Q: Let's take one designed binder through a series of mutations, judging each against the best design so far, which we can call the parent. The target is RNA 2',3'-cyclic phosphodiesterase from Betaproteobacteria, possibly just one domain of it. The binder is a 63-residue minibinder.
Target sequence: MAAERRVFFALWPEEEIARQFDAVGRQARKTFGGRRMRRETLHLTLAFMGGIAPDRLAALCAIAGTVKLPIFDMAFDRLQCQRRKRIVWAFASMVPSGLLELADSLHTQLKSGGFRTEERPFAAHVTLLRNSRCATDAPDASLNIEWPVRDFVLAESALAPEGAHYHILERWSLGQT
Starting binder: DSELRRILKELQGAKDYDEAERLYQRILRLIKRGDYDPEFAESVLRQAEAVMSYWDMKVFGAN

Predicted complex (target, then binder):
Amino acid sequence: MAAERRVFFALWPEEEIARQFDAVGRQARKTFGGRRMRRETLHLTLAFMGGIAPDRLAALCAIAGTVKLPIFDMAFDRLQCQRRKRIVWAFASMVPSGLLELADSLHTQLKSGGFRTEERPFAAHVTLLRNSRCATDAPDASLNIEWPVRDFVLAESALAPEGAHYHILERWSLGQT
Amino acid sequence: DSELRRILKELQGAKDYDEAERLYQRILRLIKRGDYDPEFAESVLRQAEAVMSYWDMKVFGAN
């Protein structure tokens, strides 16, 4: 049996936007401690797929290619320290309907195609810090990162000596009708 | 064959979140003692963080 490929759907920031998230993480670390996620690993997960047999990847990608939704803009304006996970997120207090529709369409179509999906509320976040210390009174640090979203990706997760190594396997443009 | 490397391998094979979390915390405690080469410890931490990122995506479902 061929080894499973560990994959997930995500929004992946271009270098300038990733740099802005990384800078926020550097400042947030002064308050929360912990360890910064590497710039090249920053992303917003849309749908976790987990281990997928290699011969099912084409079907997975074909389903994602049926998603036809408009572009939208994200505005990340909050930091949250998640006490149980001990992580700090960049978070959008106003989630655009386009993002909710994209996440919903992916989950619905993947489920109809015979893939397991999570049945939980979608939460738009980018993880910046891990192993942080959350105070009872977690601060609402002000930030403003604007991310015009024009595509989404299928990413593969691999483990390397430097940590997580993500490969973009496929990319789909939004706004095509 | 260091204890830290052995626990990292166990973490990579964890079968559920509770097991992964326990092994991750053991790695953090061992590294905090300062008995390991800093570059080796950093590599282990980065690999452990990658494993925990996988579990966070899988179990908590926050995308």
How does the starting design sit?

A: Mostly through its third helix, on a strongly basic face of the target. Binder Glu42 and Glu49 form salt bridges with target Arg35, and binder Asp56 with target Arg130. Binder Tyr54 lies on target Arg6 and Phe48, Met57 on Phe8 and Phe48, and Gln47 on Leu159 to Pro161. The loop after the helix adds Phe60 on target Lys85 and Ala62 on Trp89. All of this, structures and binding changes alike, comes from a computational model judging predicted interfaces; nothing has been measured.

Q: Round one pairs Ser53Met with Lys58Trp, both on helix 3. Ser53 lightly touches target Met37, Arg130 and Tyr166, while Lys58 lies against Phe48. Will the target be bound less tightly, by prediction, after these mutations?

A: Yes, far less tightly in the model, so the parent stays. The model can't place the variant with any certainty, so there are no new contacts to read. Perhaps the small Ser53 sits where a larger side chain fits poorly, but the two changes came together.

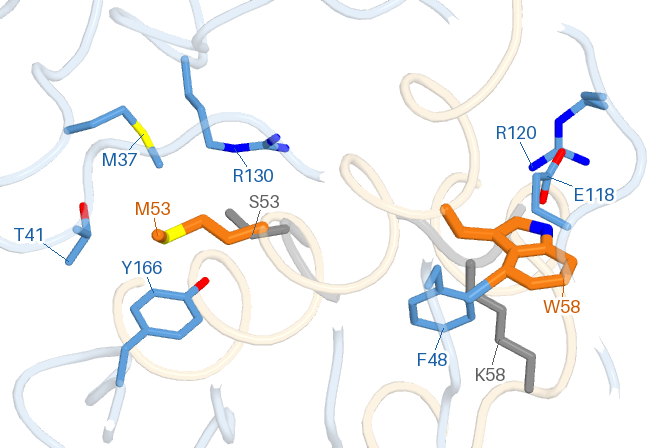
Ser53Met and Lys58Trp in close-up, old side chains gray, new ones orange, and target residues including Phe48, Arg130 and Tyr166 blue. Only one of the repeated predictions is pictured each time, with dashes for its possible hydrogen bonds; the text follows the consensus of the predictions, so the two can differ.

Q: Round two is Glu49Gln, Ser53Tyr and Tyr54Trp on helix 3, plus Asn63Phe in the end loop. Glu49 pairs with target Arg35 and also lies on Arg130, Ser53 makes its light contacts, Tyr54 covers Arg6 and Phe48, and the backbone of Asn63 hydrogen-bonds to His125. Could you kindly advise me whether this set is predicted to weaken or strengthen the binder's grip?

A: Weaken it, by a large margin, so the parent is unchanged. Again the predicted placement is too uncertain to yield contacts. One plausible factor is that glutamine lacks the negative charge that glutamate offers Arg35, though four changes can't be told apart.

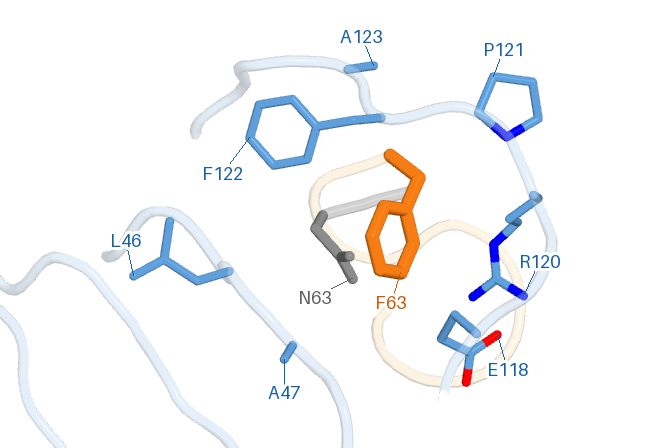
Asn63Phe in the end loop, with target residues including Arg120, Pro121 and Phe122.

Q: Round three is Arg46Gln, Glu49Lys, Tyr54Val and Asp56Glu, all on helix 3. Arg46 sits near target Arg35 and Arg38, lies on Glu162, and its side chain hydrogen-bonds to the backbone of Arg36. Glu49 and Tyr54 are as before, and Asp56 pairs with Arg130. Does predicted binding survive intact?

A: No, it weakens greatly by prediction, and the parent stays. No reliable pose emerges. Lysine at 49 would put a positive charge beside Arg35, a likely source of repulsion, but the other three changes may contribute.

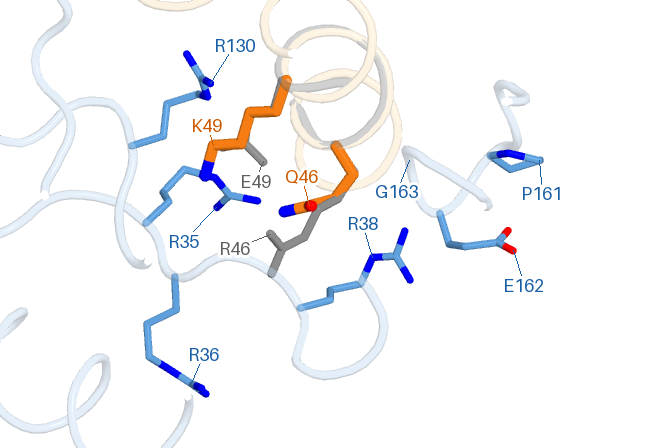
Arg46Gln and Glu49Lys, with the variant laid onto the earlier design's pose, near target Arg35, Arg38, Arg130 and Glu162.

Q: Round four is Leu28Val on helix 2, with Arg46Lys, Ser53Asn and Lys58Arg on helix 3. Leu28 grazes target Asn131; the other three have the contacts already described. I only have budget for variants predicted to improve binding. Does this one qualify?

A: It doesn't; predicted binding goes down sharply, and the parent is kept. The model settles on no dependable arrangement. Two of the swaps preserve positive charge, so charge alone doesn't explain the result, and the contacts offer no clear answer.

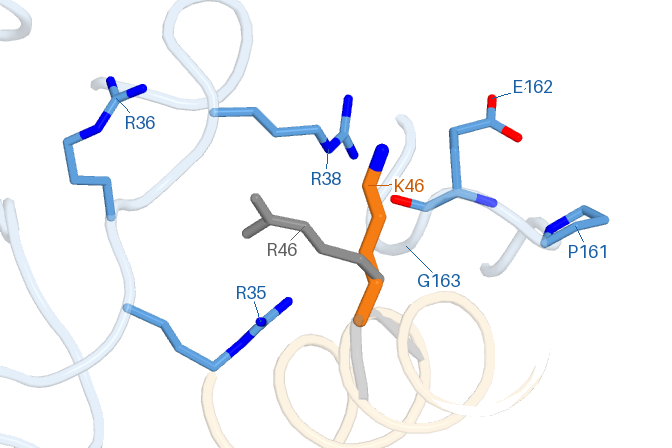
Arg46Lys, with the variant laid onto the earlier design's pose, near target Arg35, Arg36, Arg38 and Glu162.

Q: Round five is Glu42Lys with Val59Phe, towards opposite ends of helix 3. Glu42 forms a salt bridge with target Arg35, and the backbone of Val59 hydrogen-bonds to Arg120. Assess whether the pair damages predicted binding.

A: It does; the model expects binding to suffer badly, and the parent stands. The new pose can't be trusted in detail. Reversing the charge at 42 likely replaces attraction to Arg35 with repulsion, although the share due to Val59Phe is unknown.

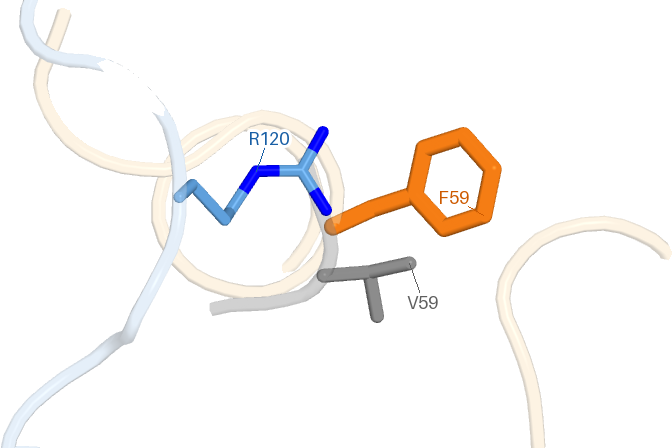
Val59Phe on helix 3, with target Arg120.

Q: Round six is Tyr17Phe on helix 2 and Met52Ala on helix 3. Tyr17 has no steady contact with the target, and Met52 only brushes Arg130. If we make both, do we lose predicted affinity?

A: Yes, predicted affinity falls a long way, and the parent remains. Where the variant would sit is left unclear. Such slight starting contacts don't explain so large a drop.

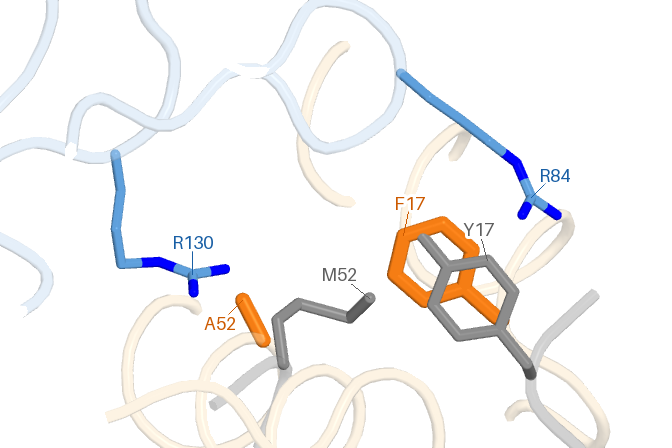
Met52Ala and Tyr17Phe, with target Arg84 and Arg130.

Q: Round seven is Glu49Asp and Tyr54Glu on helix 3, with Gly61Leu and Ala62Asn in the loop. Glu49 pairs with target Arg35 and lies on Arg130, Tyr54 covers Arg6 and Phe48, Gly61 touches nothing steadily, and Ala62 rests on Trp89. Will the target be bound less tightly, by prediction?

A: No, more tightly in the model, and all four mutations carry into a new parent. Asp49 keeps the Arg35 salt bridge and the contact with Arg130. Glu54 still covers Arg6 and Phe48 and adds a salt bridge with Arg6, the likeliest benefit in view. Leu61 grazes Phe48, while Asn62 has no steady contact. Binder Tyr24 now reaches Arg130 and Asn131. The gain belongs to the set, not to any one member.

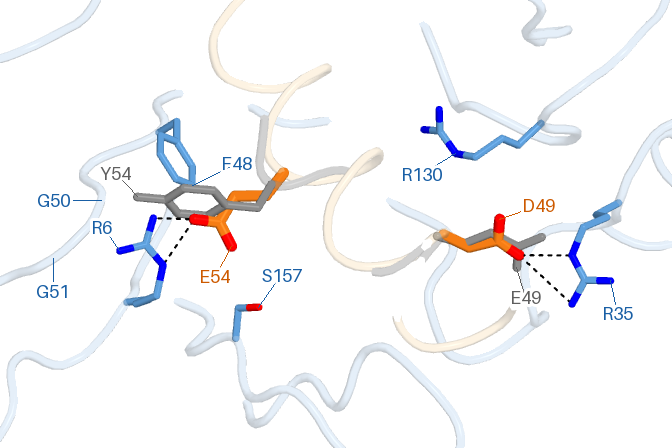
Tyr54Glu and Glu49Asp, with target residues including Arg6, Arg35, Phe48 and Arg130.

Q: Round eight is Glu42Leu, Met52Trp and Asp56Asn on helix 3, plus Phe60Arg in the loop. In this parent, Glu42 pairs with target Arg35, Met52 lies on Arg130, Asp56 pairs with Arg130, and Phe60 rests on Lys85. Could you kindly advise me whether the predicted grip weakens or strengthens?

A: It weakens severely by prediction, so the parent is retained. No firm placement comes out. The set strips two negative charges from helix 3, probably costly opposite Arg35 and Arg130, but the individual effects can't be separated.

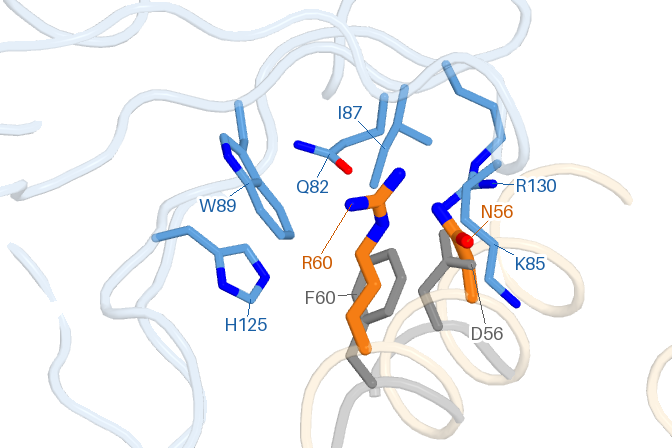
Phe60Arg and Asp56Asn, with the variant laid onto the earlier design's pose, near target residues including Lys85, Trp89 and Arg130.

Q: Round nine is Leu45Asp on helix 3 and Leu61Gln in the loop. Leu45 lies against target Arg35, and Leu61 grazes Phe48. Does predicted binding survive intact?

A: No, it weakens greatly in the model, and neither mutation is kept. Asp45 does gain a salt bridge with Arg35, while Gln61 only grazes Pro121. The contacts don't explain the loss; evidently a new salt bridge doesn't guarantee a better prediction.

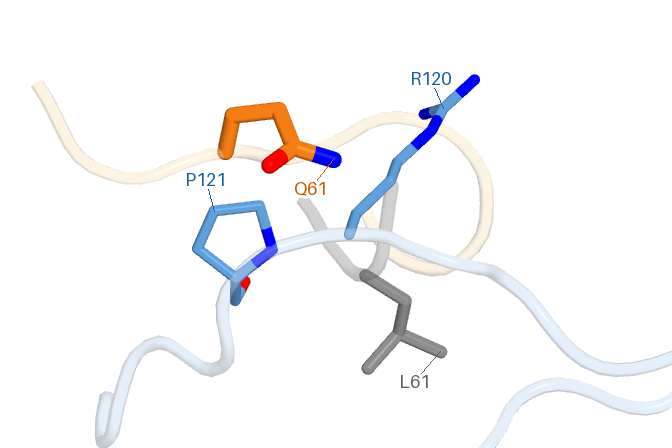
Leu61Gln, with the old binder laid onto the new pose, near target Arg120 and Pro121.

Q: Round ten is a single mutation, Glu54Gln on helix 3. Glu54 pairs with target Arg6 and lies on Phe48. I only have budget for variants predicted to improve binding. Does it qualify?

A: It doesn't; predicted binding goes down plainly, and Glu54 stays in the parent. Gln54 hydrogen-bonds to Arg6 and keeps Phe48, but the whole pose shifts and Glu42 loses its salt bridge with Arg35. The neutral side chain probably holds Arg6 less well than the charged one.

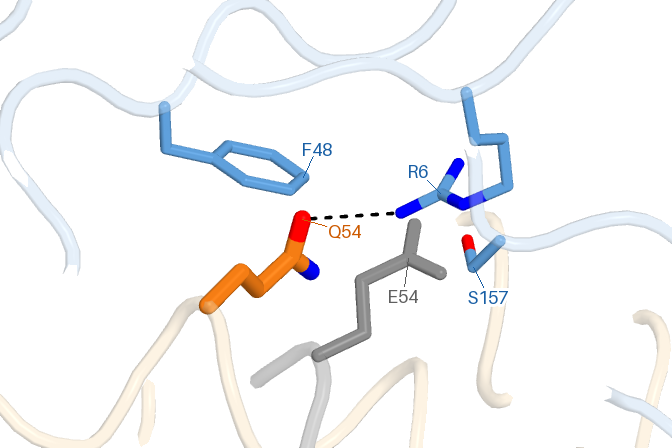
Glu54Gln, with target Arg6, Phe48 and Ser157.

Q: Round eleven revisits that position alone, with Glu54Lys. The parent residue still pairs with target Arg6 and covers Phe48. Assess whether the mutation damages predicted binding.

A: It does; binding is predicted to suffer heavily, and Glu54 is kept. The modelled pose is too unsure to describe. Since nothing else changed, position 54 itself is responsible, and lysine's positive charge facing Arg6 is the probable reason.

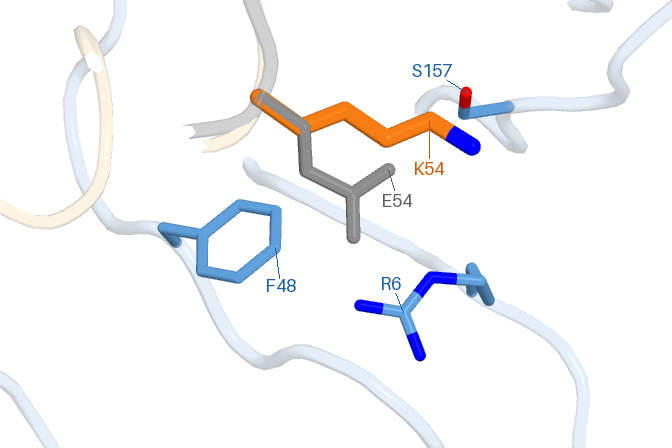
Glu54Lys, with the variant laid onto the earlier design's pose, near target Arg6, Phe48 and Ser157.

Q: Round twelve is Ser53Asn with Lys58Glu, both on helix 3. In this parent Ser53 hydrogen-bonds to target Arg130, and Lys58 lies on Phe48 with its positive charge close to Arg6. If we make both, do we lose predicted affinity?

A: Yes, affinity is predicted to fall steeply, and the parent stays. The model commits to no pose. Glutamate would seem the friendlier neighbor for Arg6, so simple charge matching doesn't explain this one.

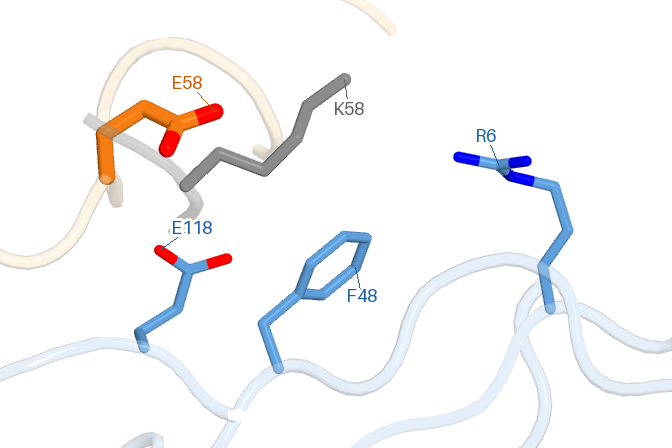
Lys58Glu, with the variant laid onto the earlier design's pose, near target Arg6, Phe48 and Glu118.

Q: Round thirteen is Tyr17Glu on helix 2, Ser53Asp on helix 3, and Phe60Asn and Leu61Ile in the loop. Tyr17 and Phe60 both lie on target Lys85, Ser53 hydrogen-bonds to Arg130, and Leu61 grazes Phe48. Will the target be bound less tightly, by prediction?

A: Yes, much less tightly in the model, and the parent is unchanged. Glu17 pairs with Arg84 and Asp53 with Arg130, Asn60 moves to Arg120 and Pro121, and Ile61 rests on Trp89. Contacts from Tyr24 and Leu28 to Asn131, and from Ala50 to Gly163, disappear. These gains and losses don't account for so large a decline.

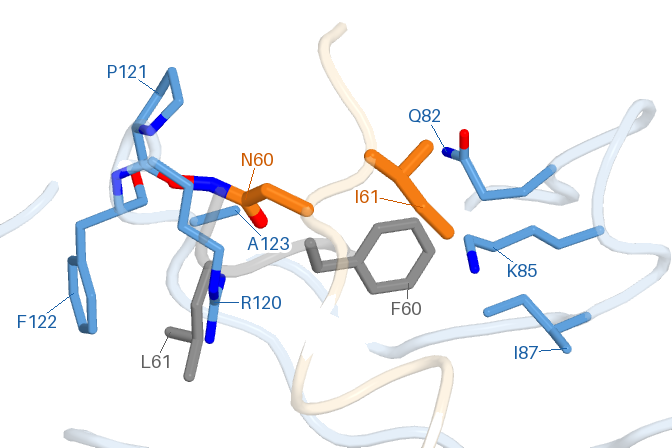
Leu61Ile and Phe60Asn, with the old binder laid onto the new pose, near target residues including Lys85, Arg120 and Pro121.

Q: Round fourteen is Tyr17Phe and Glu21Asp on helix 2, with Arg46Tyr and Ala50Gly on helix 3. Tyr17 lies on target Lys85, Glu21 grazes Arg86, Arg46 lies on Arg38 and Glu162, and Ala50 fits against Gly163 and Ala164. Could you kindly advise me whether the predicted grip weakens or strengthens?

A: It weakens plainly by prediction, so the parent holds. Phe17 covers Arg84 and Lys85, and Asp21 pairs with Arg86. Tyr46 keeps only Arg38, however, and Gly50 makes just faint contacts. Elsewhere, Glu42 loses its salt bridge with Arg35, which may matter most, though four changes are mixed here.

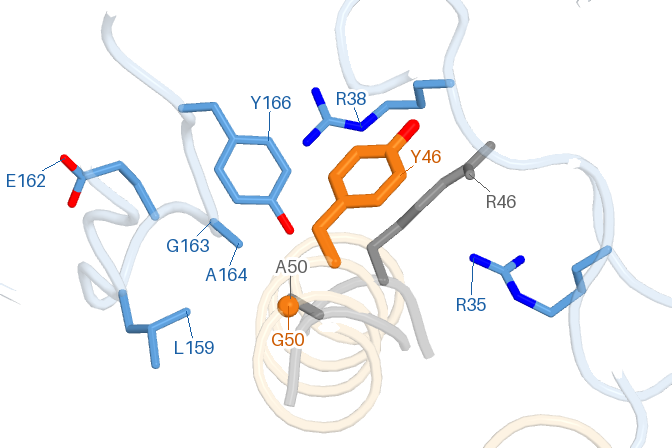
Arg46Tyr and Ala50Gly, with target residues including Arg38, Glu162, Gly163 and Ala164.

Q: Round fifteen is Gln25His on helix 2, Ser43Leu and Asp49Leu on helix 3, and Phe60Tyr in the loop. Gln25 grazes target Arg86 and Asn131, the side chain of Ser43 hydrogen-bonds to the backbone of Pro161, Asp49 pairs with Arg35, and Phe60 lies on Lys85. Does predicted binding survive intact?

A: No, it weakens drastically in the model, and the parent remains. The variant's position is unresolved. Leucine at 49 can't pair with Arg35, a reasonable partial explanation, but the four effects remain tangled.

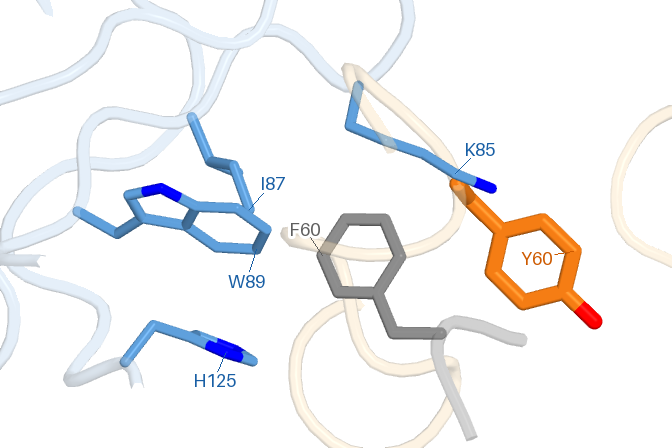
Phe60Tyr, with the variant laid onto the earlier design's pose, near target Lys85, Ile87, Trp89 and His125.

Q: Round sixteen is Gln12Trp on helix 1, Tyr17Trp on helix 2, and Glu42Trp and Val51Tyr on helix 3. Gln12 lies on target Leu159, Tyr17 on Lys85, Glu42 pairs with Arg35, and Val51 grazes Leu159. I only have budget for variants predicted to improve binding. Does this one qualify?

A: It doesn't; predicted binding drops sharply, and none of the four is kept. Trp12 still covers Leu159, Trp17 spans Arg84 and Lys85, and Tyr51 touches nothing steadily. Trp42 lies on Arg35 but can't form the salt bridge, a likely part of the cost.

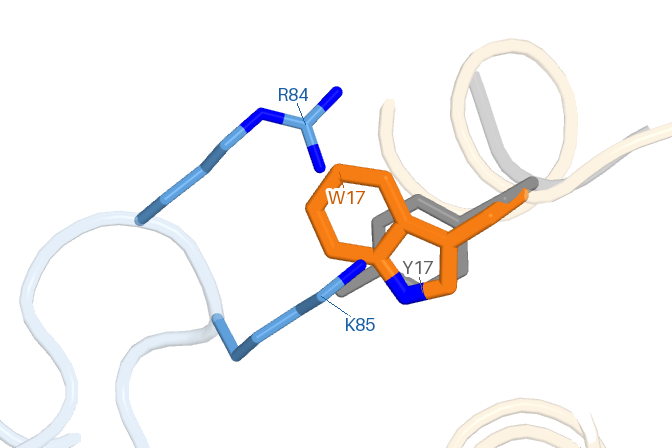
Tyr17Trp, with target Arg84 and Lys85.

Q: Round seventeen is Leu28Met alone, on helix 2. Leu28 lies on target Asn131. Assess whether it damages predicted binding.

A: It doesn't; binding is predicted to improve plainly, and Met28 joins the parent. Met28 keeps Asn131, while Asp49 now also lies along Arg35 and Phe60 reaches Arg120 and Pro121. Methionine's longer, more flexible side chain may simply settle better here.

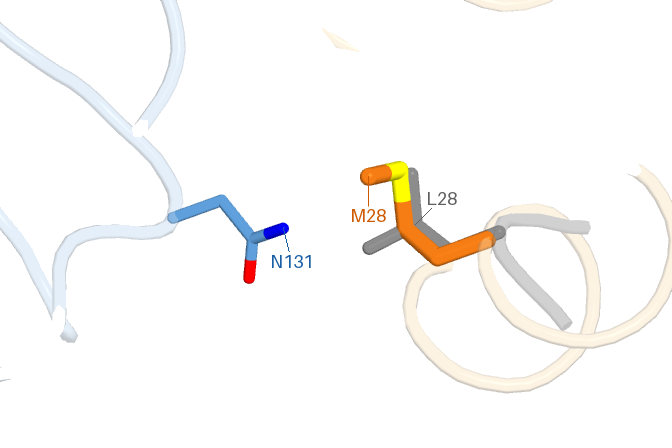
Leu28Met, with target Asn131.

Q: Round eighteen is Met57Val on helix 3 with Phe60Ser in the loop. Met57 lies among target Phe8, Thr45, Phe48 and Tyr166, and its backbone hydrogen-bonds to Arg120. Phe60 covers Glu118 through Pro121. If we make both, do we lose predicted affinity?

A: Yes, a great deal of it is predicted to go, and the parent keeps Met57 and Phe60. Val57 reaches only Thr45, and Ser60 barely meets Arg120. Both side chains are smaller, and probably leave nonpolar surface uncovered.

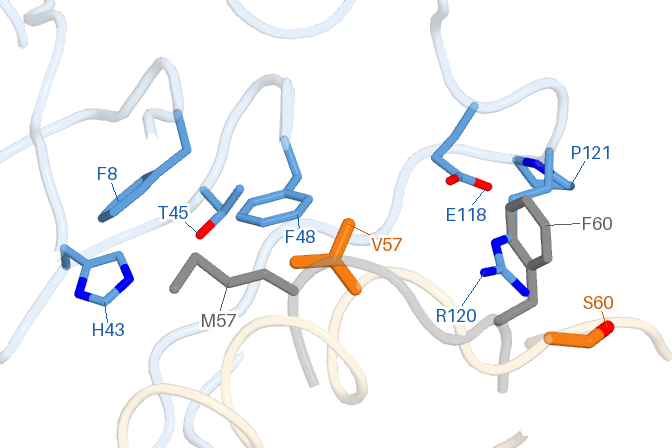
Met57Val and Phe60Ser, with target residues including Phe8, Thr45, Phe48 and Arg120.

Q: Round nineteen is Gln12Ile on helix 1 with Leu45Ala on helix 3. Gln12 lies on target Leu159, and Leu45 on Arg35. Will the target be bound less tightly, by prediction?

A: No, more tightly in the model, by a plain margin, and both mutations enter the parent. Ile12 stays on Leu159, and Ala45 only grazes Arg35. Met28 now lies on Arg35, and the side chain of Arg46 hydrogen-bonds to the backbone of Arg36. A nonpolar side chain probably suits Leu159 better than glutamine, but the pair isn't separated.

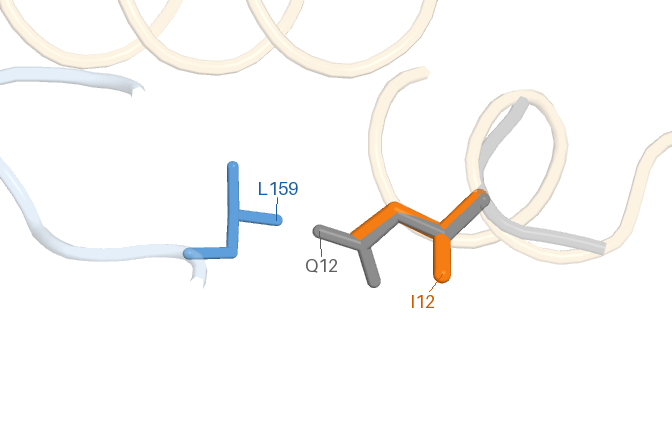
Gln12Ile on helix 1, with target Leu159.

Q: So which design comes out best overall, and what does it carry?

A: The round-nineteen parent, predicted to bind far better than the start. It carries Gln12Ile, Leu28Met, Leu45Ala, Glu49Asp, Tyr54Glu, Gly61Leu and Ala62Asn.
Best design: DSELRRILKELIGAKDYDEAERLYQRIMRLIKRGDYDPEFAESVARQADAVMSEWDMKVFLNN

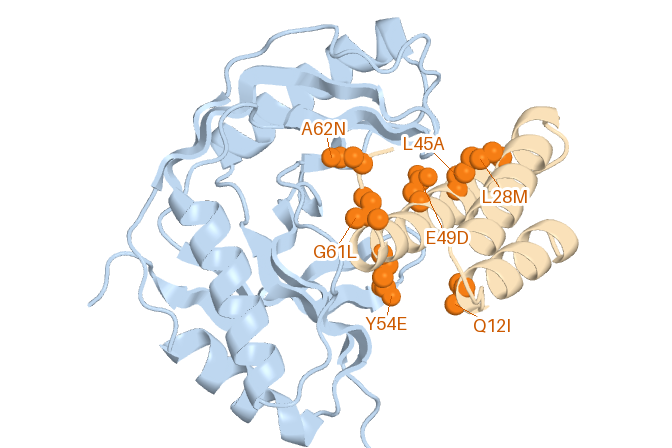
The whole final complex, target pale blue and binder pale orange, with the side chains that differ from the start as orange spheres.

Q: What, then, does this target want from a binder?

A: The predictions favor acidic side chains on helix 3, facing the target's arginines. Glu42 and Asp49 meet Arg35, Glu54 meets Arg6, and Asp56 meets Arg130. The evidence is firmest at 54, where glutamine alone is predicted worse and lysine alone far worse. At 42, 49 and 56, every set that removed the acid fell, but always alongside other changes. Extra acids aren't automatically useful, as the sets with Leu45Asp and Lys58Glu show.

Between the charges, the predictions favor nonpolar side chains that fit. Met57 fills the patch around Phe8 and Phe48, Phe60 covers Lys85, Ile87 and Trp89, and Ile12 meets Leu159. Every set that altered Phe60 did far worse, even with tyrosine, though never in isolation. Met28 is better supported, having improved the prediction alone.

Small residues also seem to have their place: Ser53 near Arg130, where every larger replacement came in a losing set, and Ala50 against Gly163 and Ala164. The predictions advise against lysine facing Arg6 and, less certainly, against lysine near Arg35, bulk at 53, or trimming Met57 and Phe60. Whether any of these designs truly binds remains unknown.